# Substitutions in a minibinder against a hemerythrin-like protein

A helical surface lined with glutamates and arginines, with few nonpolar side chains among them, poses a chemical problem: a binder must displace water from charged groups and offer something in return. The target here, a hemerythrin-like domain-containing protein from a Planctomycetales bacterium, presented such a site to a 90-residue minibinder.

Target sequence: MNQTFTSDSRAFVVHLRDEHRRLNEATHDLESELAAQALHSARKVNKNVTDSLRRLRNRLAQHFLEEEEGGCIEEAVARCPTLSTEAFNLEHEHRDLLAELDQLIAQSGEQPELPQLATRYQTFATRLRIHEAHENKLLERGFNVSME

Starting binder: MTKEEWIALVNEFSEKAIKELKRLLKEAKSEEEAREIYKYVVRQAYVPVYLVSVKVPDDEYDEFSDLLGEYHIILRDILEYELKEIRKRQ

All structures and binding changes came from a structure prediction model, and none was measured. Each mutant was made from the best design up to that point, called the working design, and compared with it.

## The contact faces of helices 2 and 3

Tyr50→Glu replaced a ring on binder helix 2 that rested against target Phe12 and His15. The mutant was a far poorer predicted binder and could not be placed reliably on the target. A carboxylate was probably ill suited to covering this aromatic patch.

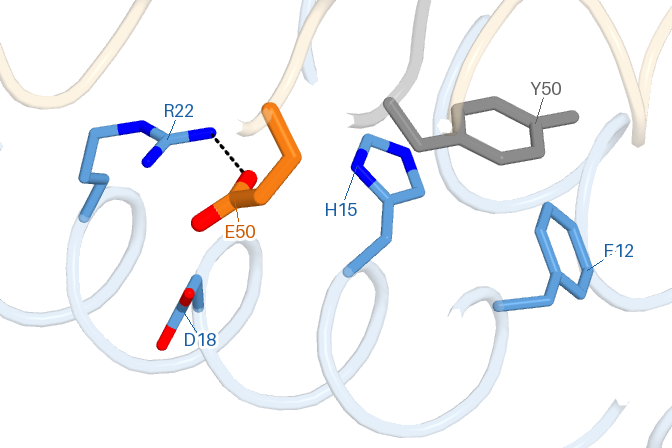
Tyr50→Glu with target Phe12, His15, Asp18 and Arg22; close-ups show the old side chain in gray, the new one in orange and target residues in blue. Only one of the repeated predictions is pictured each time, with dashes for its possible hydrogen bonds; the text goes by what most predictions agree on, which may be fewer bonds.

Gly69→Val added a branched side chain on helix 3, where glycine had only grazed target Gln62. Predicted affinity fell steeply, and no dependable binding geometry emerged. The helices may have approached too closely here to admit valine.

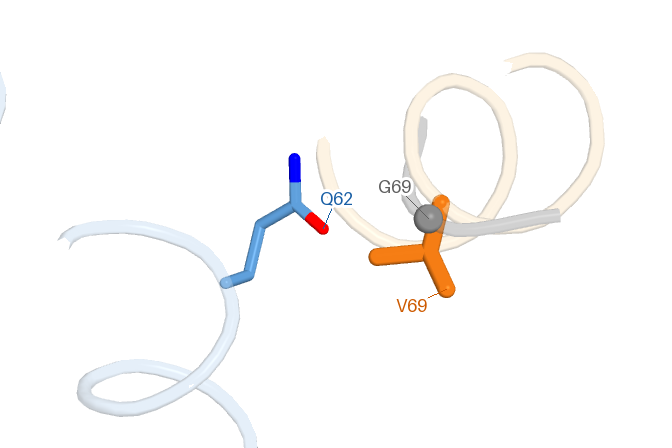
Gly69→Val beside target Gln62.

Arg76→Tyr, farther along helix 3, replaced an arginine that formed a salt bridge with target Glu69. Computed binding went down sharply, leaving the binder's position uncertain. A neutral phenol presumably could not stand in for the positive charge.

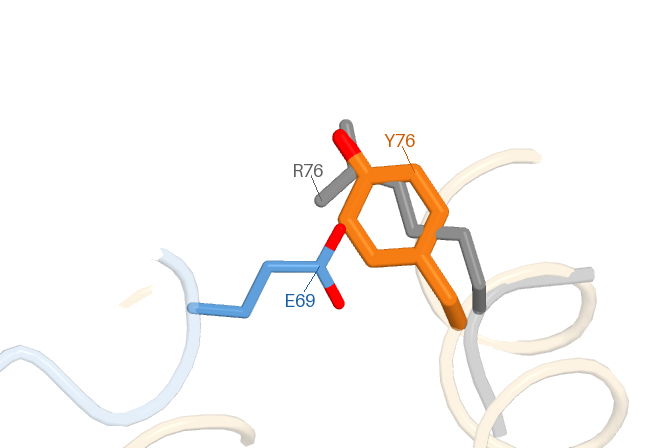
Arg76→Tyr laid onto the earlier design's pose, with target Glu69.

Asp58→Met removed a carboxylate that paired with target Arg22 but also lay near the like charge of target Glu25. The mutant scored far below the working design, with no well-defined complex. The salt bridge was probably worth more than any relief from repulsion.

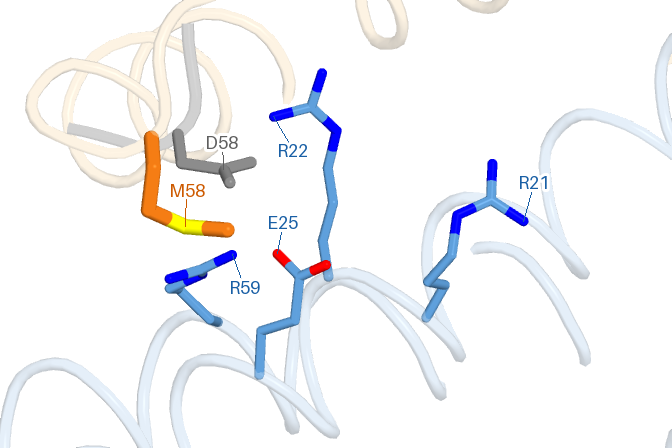
Asp58→Met with target Arg21, Arg22, Glu25 and Arg59.

Gly69→Ile put a larger hydrocarbon at the glycine that skimmed target Gln62. It was predicted to impair binding severely, and the model settled on no reliable arrangement. As with valine, crowding was the likely cause.

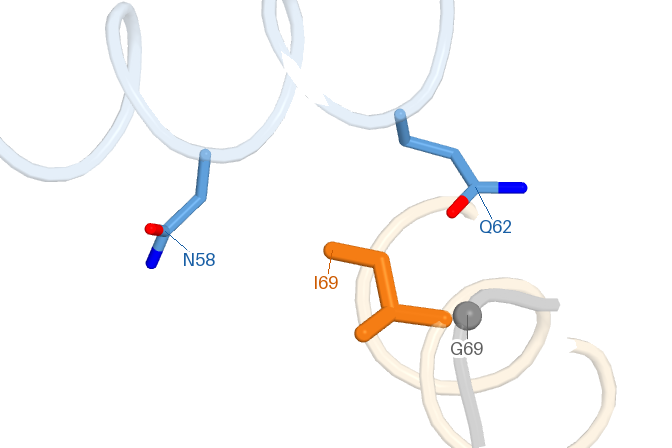
Gly69→Ile with target Asn58 and Gln62.

Lys39→Arg kept the positive charge of a helix 2 residue that formed a salt bridge with target Glu74. The mutant was a better predicted binder and became the working design. Arg39 only brushed target Glu69 and Glu74. Elsewhere, binder Leu51 and Val54 gained contact with target Ala11 and Asp18, respectively, while binder Val42 and His72 lost contact with target Gly70 and Glu66. The arginine's own contacts did not explain the gain, which may have come from a small resettling of the interface.

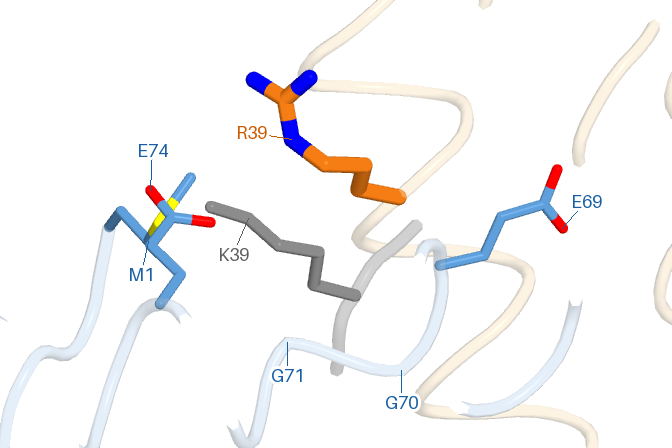
Lys39→Arg with target Glu69, Gly70, Gly71 and Glu74.

Tyr50→Ile, made with Arg39 in place, exchanged the ring that now lay against target Phe12, His15 and Glu66 for an aliphatic group. Predicted affinity fell by a wide margin. The binder sat differently, with Ile50 meeting target Phe12, Glu66 and Glu69 but not His15, which suggested that hydrophobicity alone could not replace the ring.

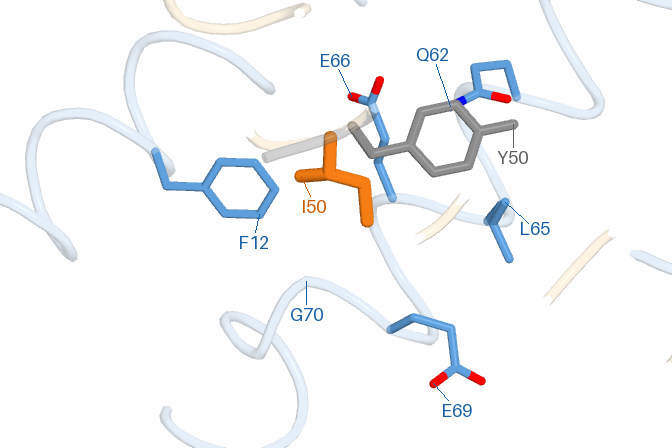
Tyr50→Ile, with the old binder laid onto the new pose, near target Phe12, Glu66 and Glu69.

Gly69→Ser introduced a small polar side chain where the binder backbone now formed a hydrogen bond with target Gln62. Computed binding went up, and Ser69 joined Arg39 in the working design. Serine made only marginal contact with Gln62, so no new interaction accounted for the gain. It may have steadied the helix relative to flexible glycine while remaining small enough to fit.

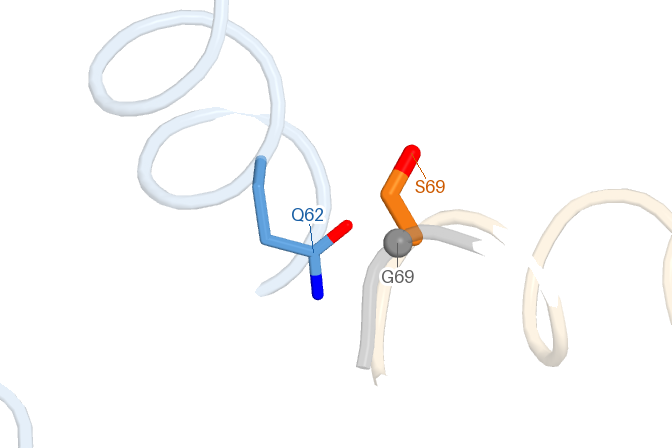
Gly69→Ser beside target Gln62.

## Along helix 2

Glu32→Lys reversed the charge of a binder residue with no persistent target contact. The mutant scored level with the working design and was not kept. Lysine also found no steady partner, consistent with a position outside the interface.

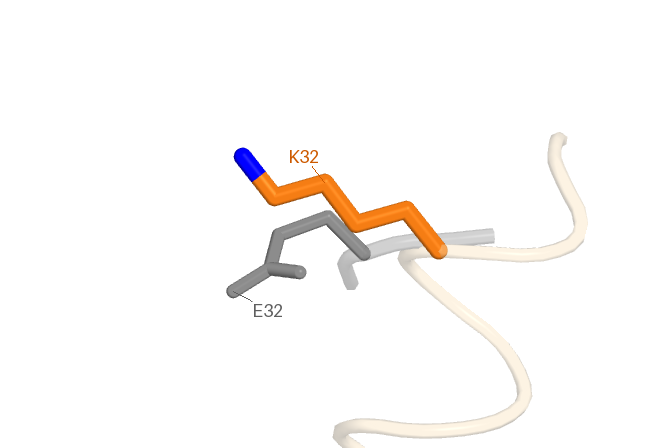
Glu32→Lys, with no target residue close enough to be drawn.

Tyr50→Val shrank the side chain that covered target Phe12, His15 and Glu66. This was a much poorer predicted binder. Valine touched target Ala11, Phe12 and His15, and binder Tyr46 and His72 gained hydrogen bonds, but binder Leu51 lost target Ala11 and binder Val54 lost target Asp18 and Arg22. Together with the glutamate and isoleucine results, this suggested that the patch needed tyrosine's broad, flat ring.

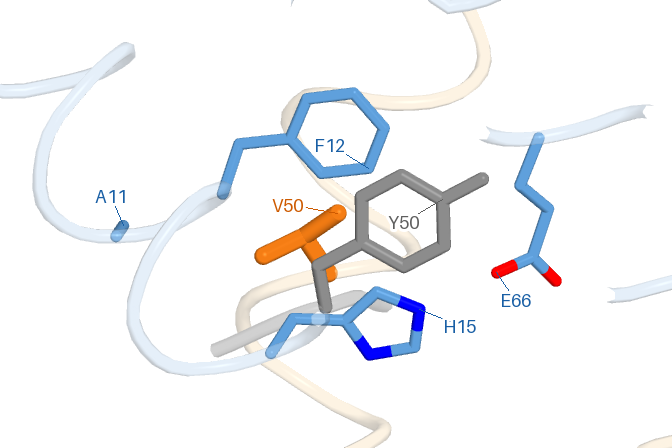
Tyr50→Val with target Ala11, Phe12, His15 and Glu66.

Arg43→Asn shortened a side chain that lay across target Gly70 and Gly71, hydrogen-bonded to the Gly70 backbone and paired with Glu74. Predicted affinity fell, though less steeply than at position 50. Asparagine kept the backbone bond and added one to target Ser7, while binder Ile37 and Tyr40 reached target Phe5. These additions apparently did not repay the lost salt bridge.

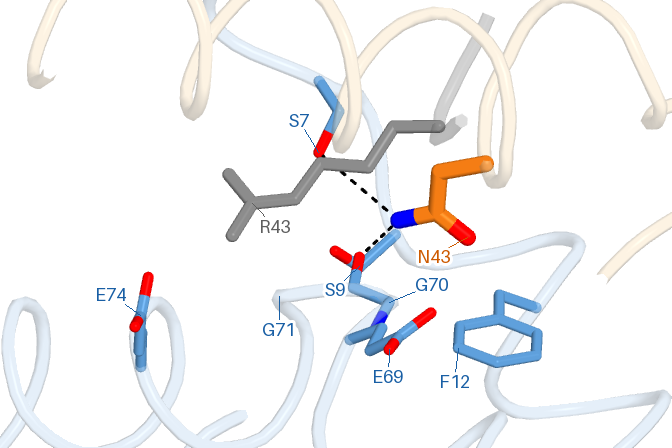
Arg43→Asn with target Ser7, Gly70, Gly71 and Glu74.

Leu51→Lys placed a charge where leucine leaned on target Ala11. Computed binding was essentially unchanged, and the working design kept leucine. Lysine scarcely reached Ala11, and binder Arg43, Tyr50 and Val54 gave up some contacts. A new salt bridge from binder Asp58 to target Arg21 may have offset those losses.

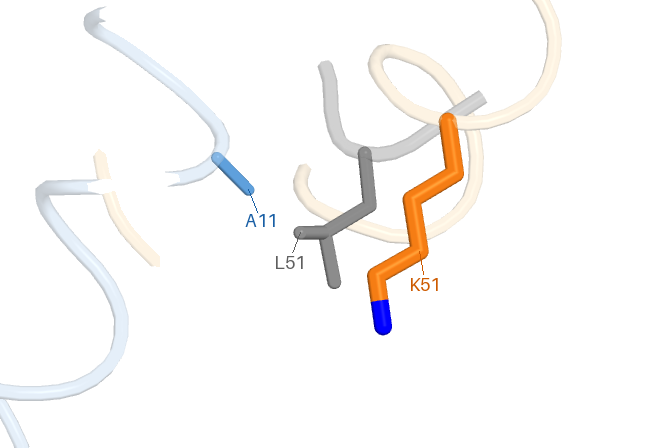
Leu51→Lys beside target Ala11.

## Helix 3 opposite target Arg55 to Leu65

Ser69→Trp put the largest side chain at a position that lightly touched target Gln62. The mutant scored far below the working design and had no trustworthy placement. The indole probably could not fit between the helices.

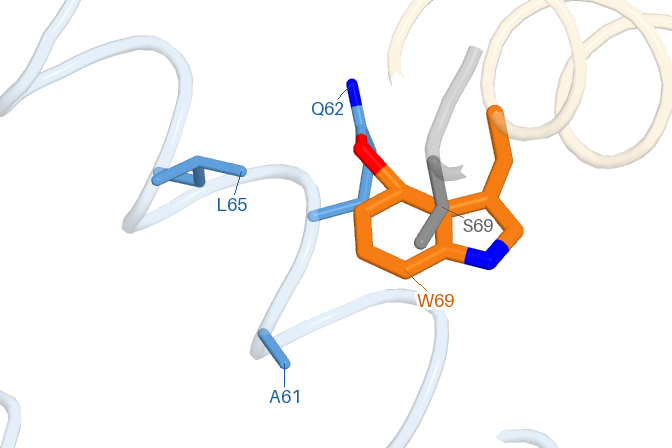
Ser69→Trp with target Ala61, Gln62 and Leu65.

Ser65→Gly, one helical turn away, removed a side chain in glancing contact with target Asn58, Arg59 and Gln62. Computed binding went down greatly. Glycine still skirted Arg59 and Gln62, but binder Tyr61 and Asp62 no longer nestled against target Arg59 and Arg55, respectively. Added flexibility or an unfilled space may have loosened this stretch.

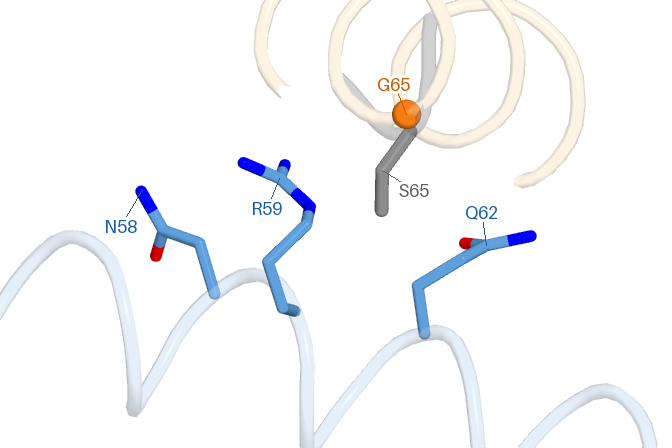
Ser65→Gly with target Asn58, Arg59 and Gln62.

Ser69→Met replaced the serine bordering target Gln62 with a long, flexible side chain. Predicted affinity fell sharply. Methionine lay against target Ala61, Gln62 and Leu65, and its backbone hydrogen-bonded to Gln62, yet binder Tyr50 lost target Glu66 and binder Val54 lost its backbone bond to target Arg22. Making room for it apparently disturbed helix 2, in keeping with a size limit at position 69.

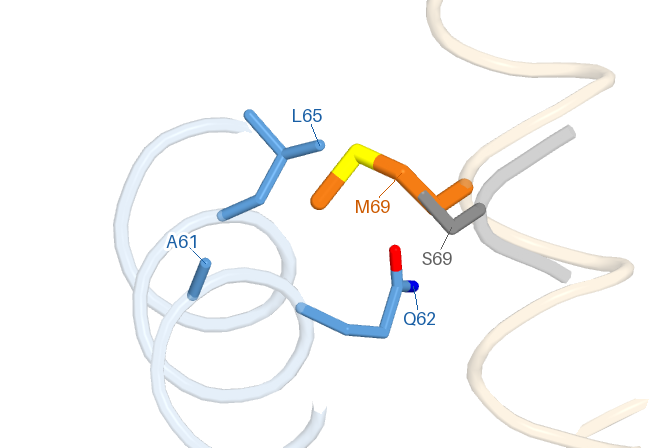
Ser69→Met with target Ala61, Gln62 and Leu65.

Ser65→Tyr installed a ring where serine just reached target Asn58, Arg59 and Gln62. The substitution was predicted to impair binding heavily. Tyrosine pressed against target Glu19, Arg59 and Gln62 and hydrogen-bonded to Glu19 and the backbones of Arg59 and His63. Binder Arg39 and Arg43 also gained contacts, but Tyr50, Leu51 and Val54 lost some. The ring may have shifted the binder; taken with the glycine result, this suggested that serine was about the size the space allowed.

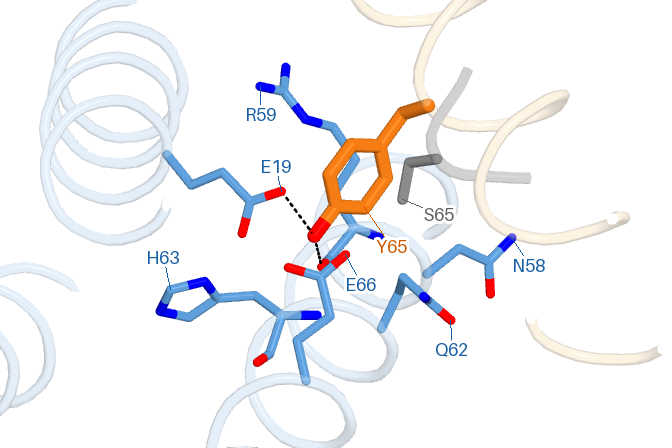
Ser65→Tyr with target Glu19, Arg59, Gln62 and His63.

Asp62→Gln neutralized a binder residue that sat against target Arg55 and formed salt bridges with both Arg55 and Arg59. The result was a far poorer predicted binder. Glutamine still touched Arg55, but the bridges were gone, and binder Tyr61 lost its packing against target Glu19 and Arg59. The charge probably both anchored the helix and held Arg59 in place for Tyr61.

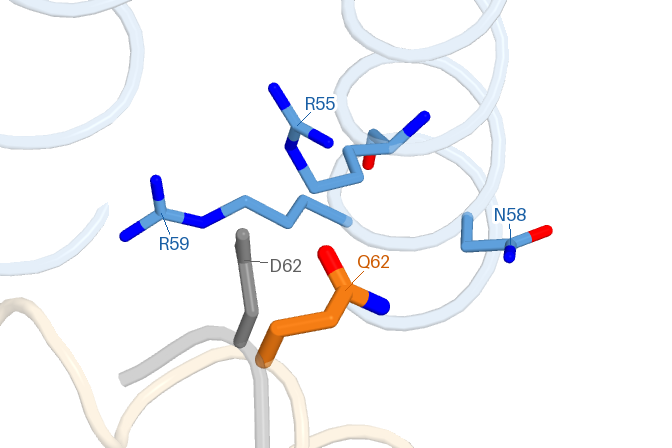
Asp62→Gln with target Arg55, Asn58 and Arg59.

## The whole interface

The best design was Lys39→Arg + Gly69→Ser. It was a far better predicted binder than the starting design, and its interface was modelled with confidence.

Final binder: MTKEEWIALVNEFSEKAIKELKRLLKEAKSEEEAREIYRYVVRQAYVPVYLVSVKVPDDEYDEFSDLLSEYHIILRDILEYELKEIRKRQ

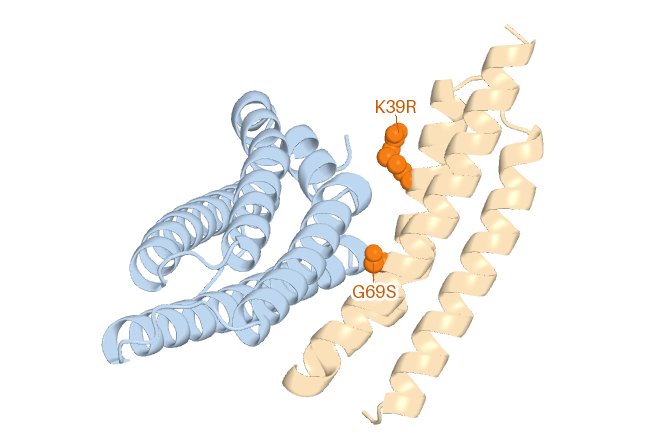
The final complex, with the target in pale blue, the binder in pale orange and the side chains from Lys39→Arg + Gly69→Ser as orange spheres.

The predictions favored an aromatic contact flanked by complementary charges. Binder Tyr50 covered target Phe12 and His15, where neither acidic nor aliphatic replacements served. On one side, acidic binder residues met target arginines: Asp58 paired with Arg22, and Asp62 with Arg55 and Arg59. On the other, binder arginines met target glutamates: in the final model Arg39 and Arg43 paired with Glu74, and Arg76 with Glu69. Binder Tyr38, Ser53, Tyr61 and His72 added hydrogen bonds, as did the backbone near the end of helix 2, although these positions were not varied.

Where helix 3 passed target Gln62, the predictions favored serine at binder positions 65 and 69 over both glycine and the larger residues tried. Positions 32 and 51 tolerated lysine without benefit. The changes to avoid, by these predictions, were removing the Tyr50 ring, neutralizing salt-bridge partners and adding bulk at positions 65 or 69, even when that bulk made new contacts.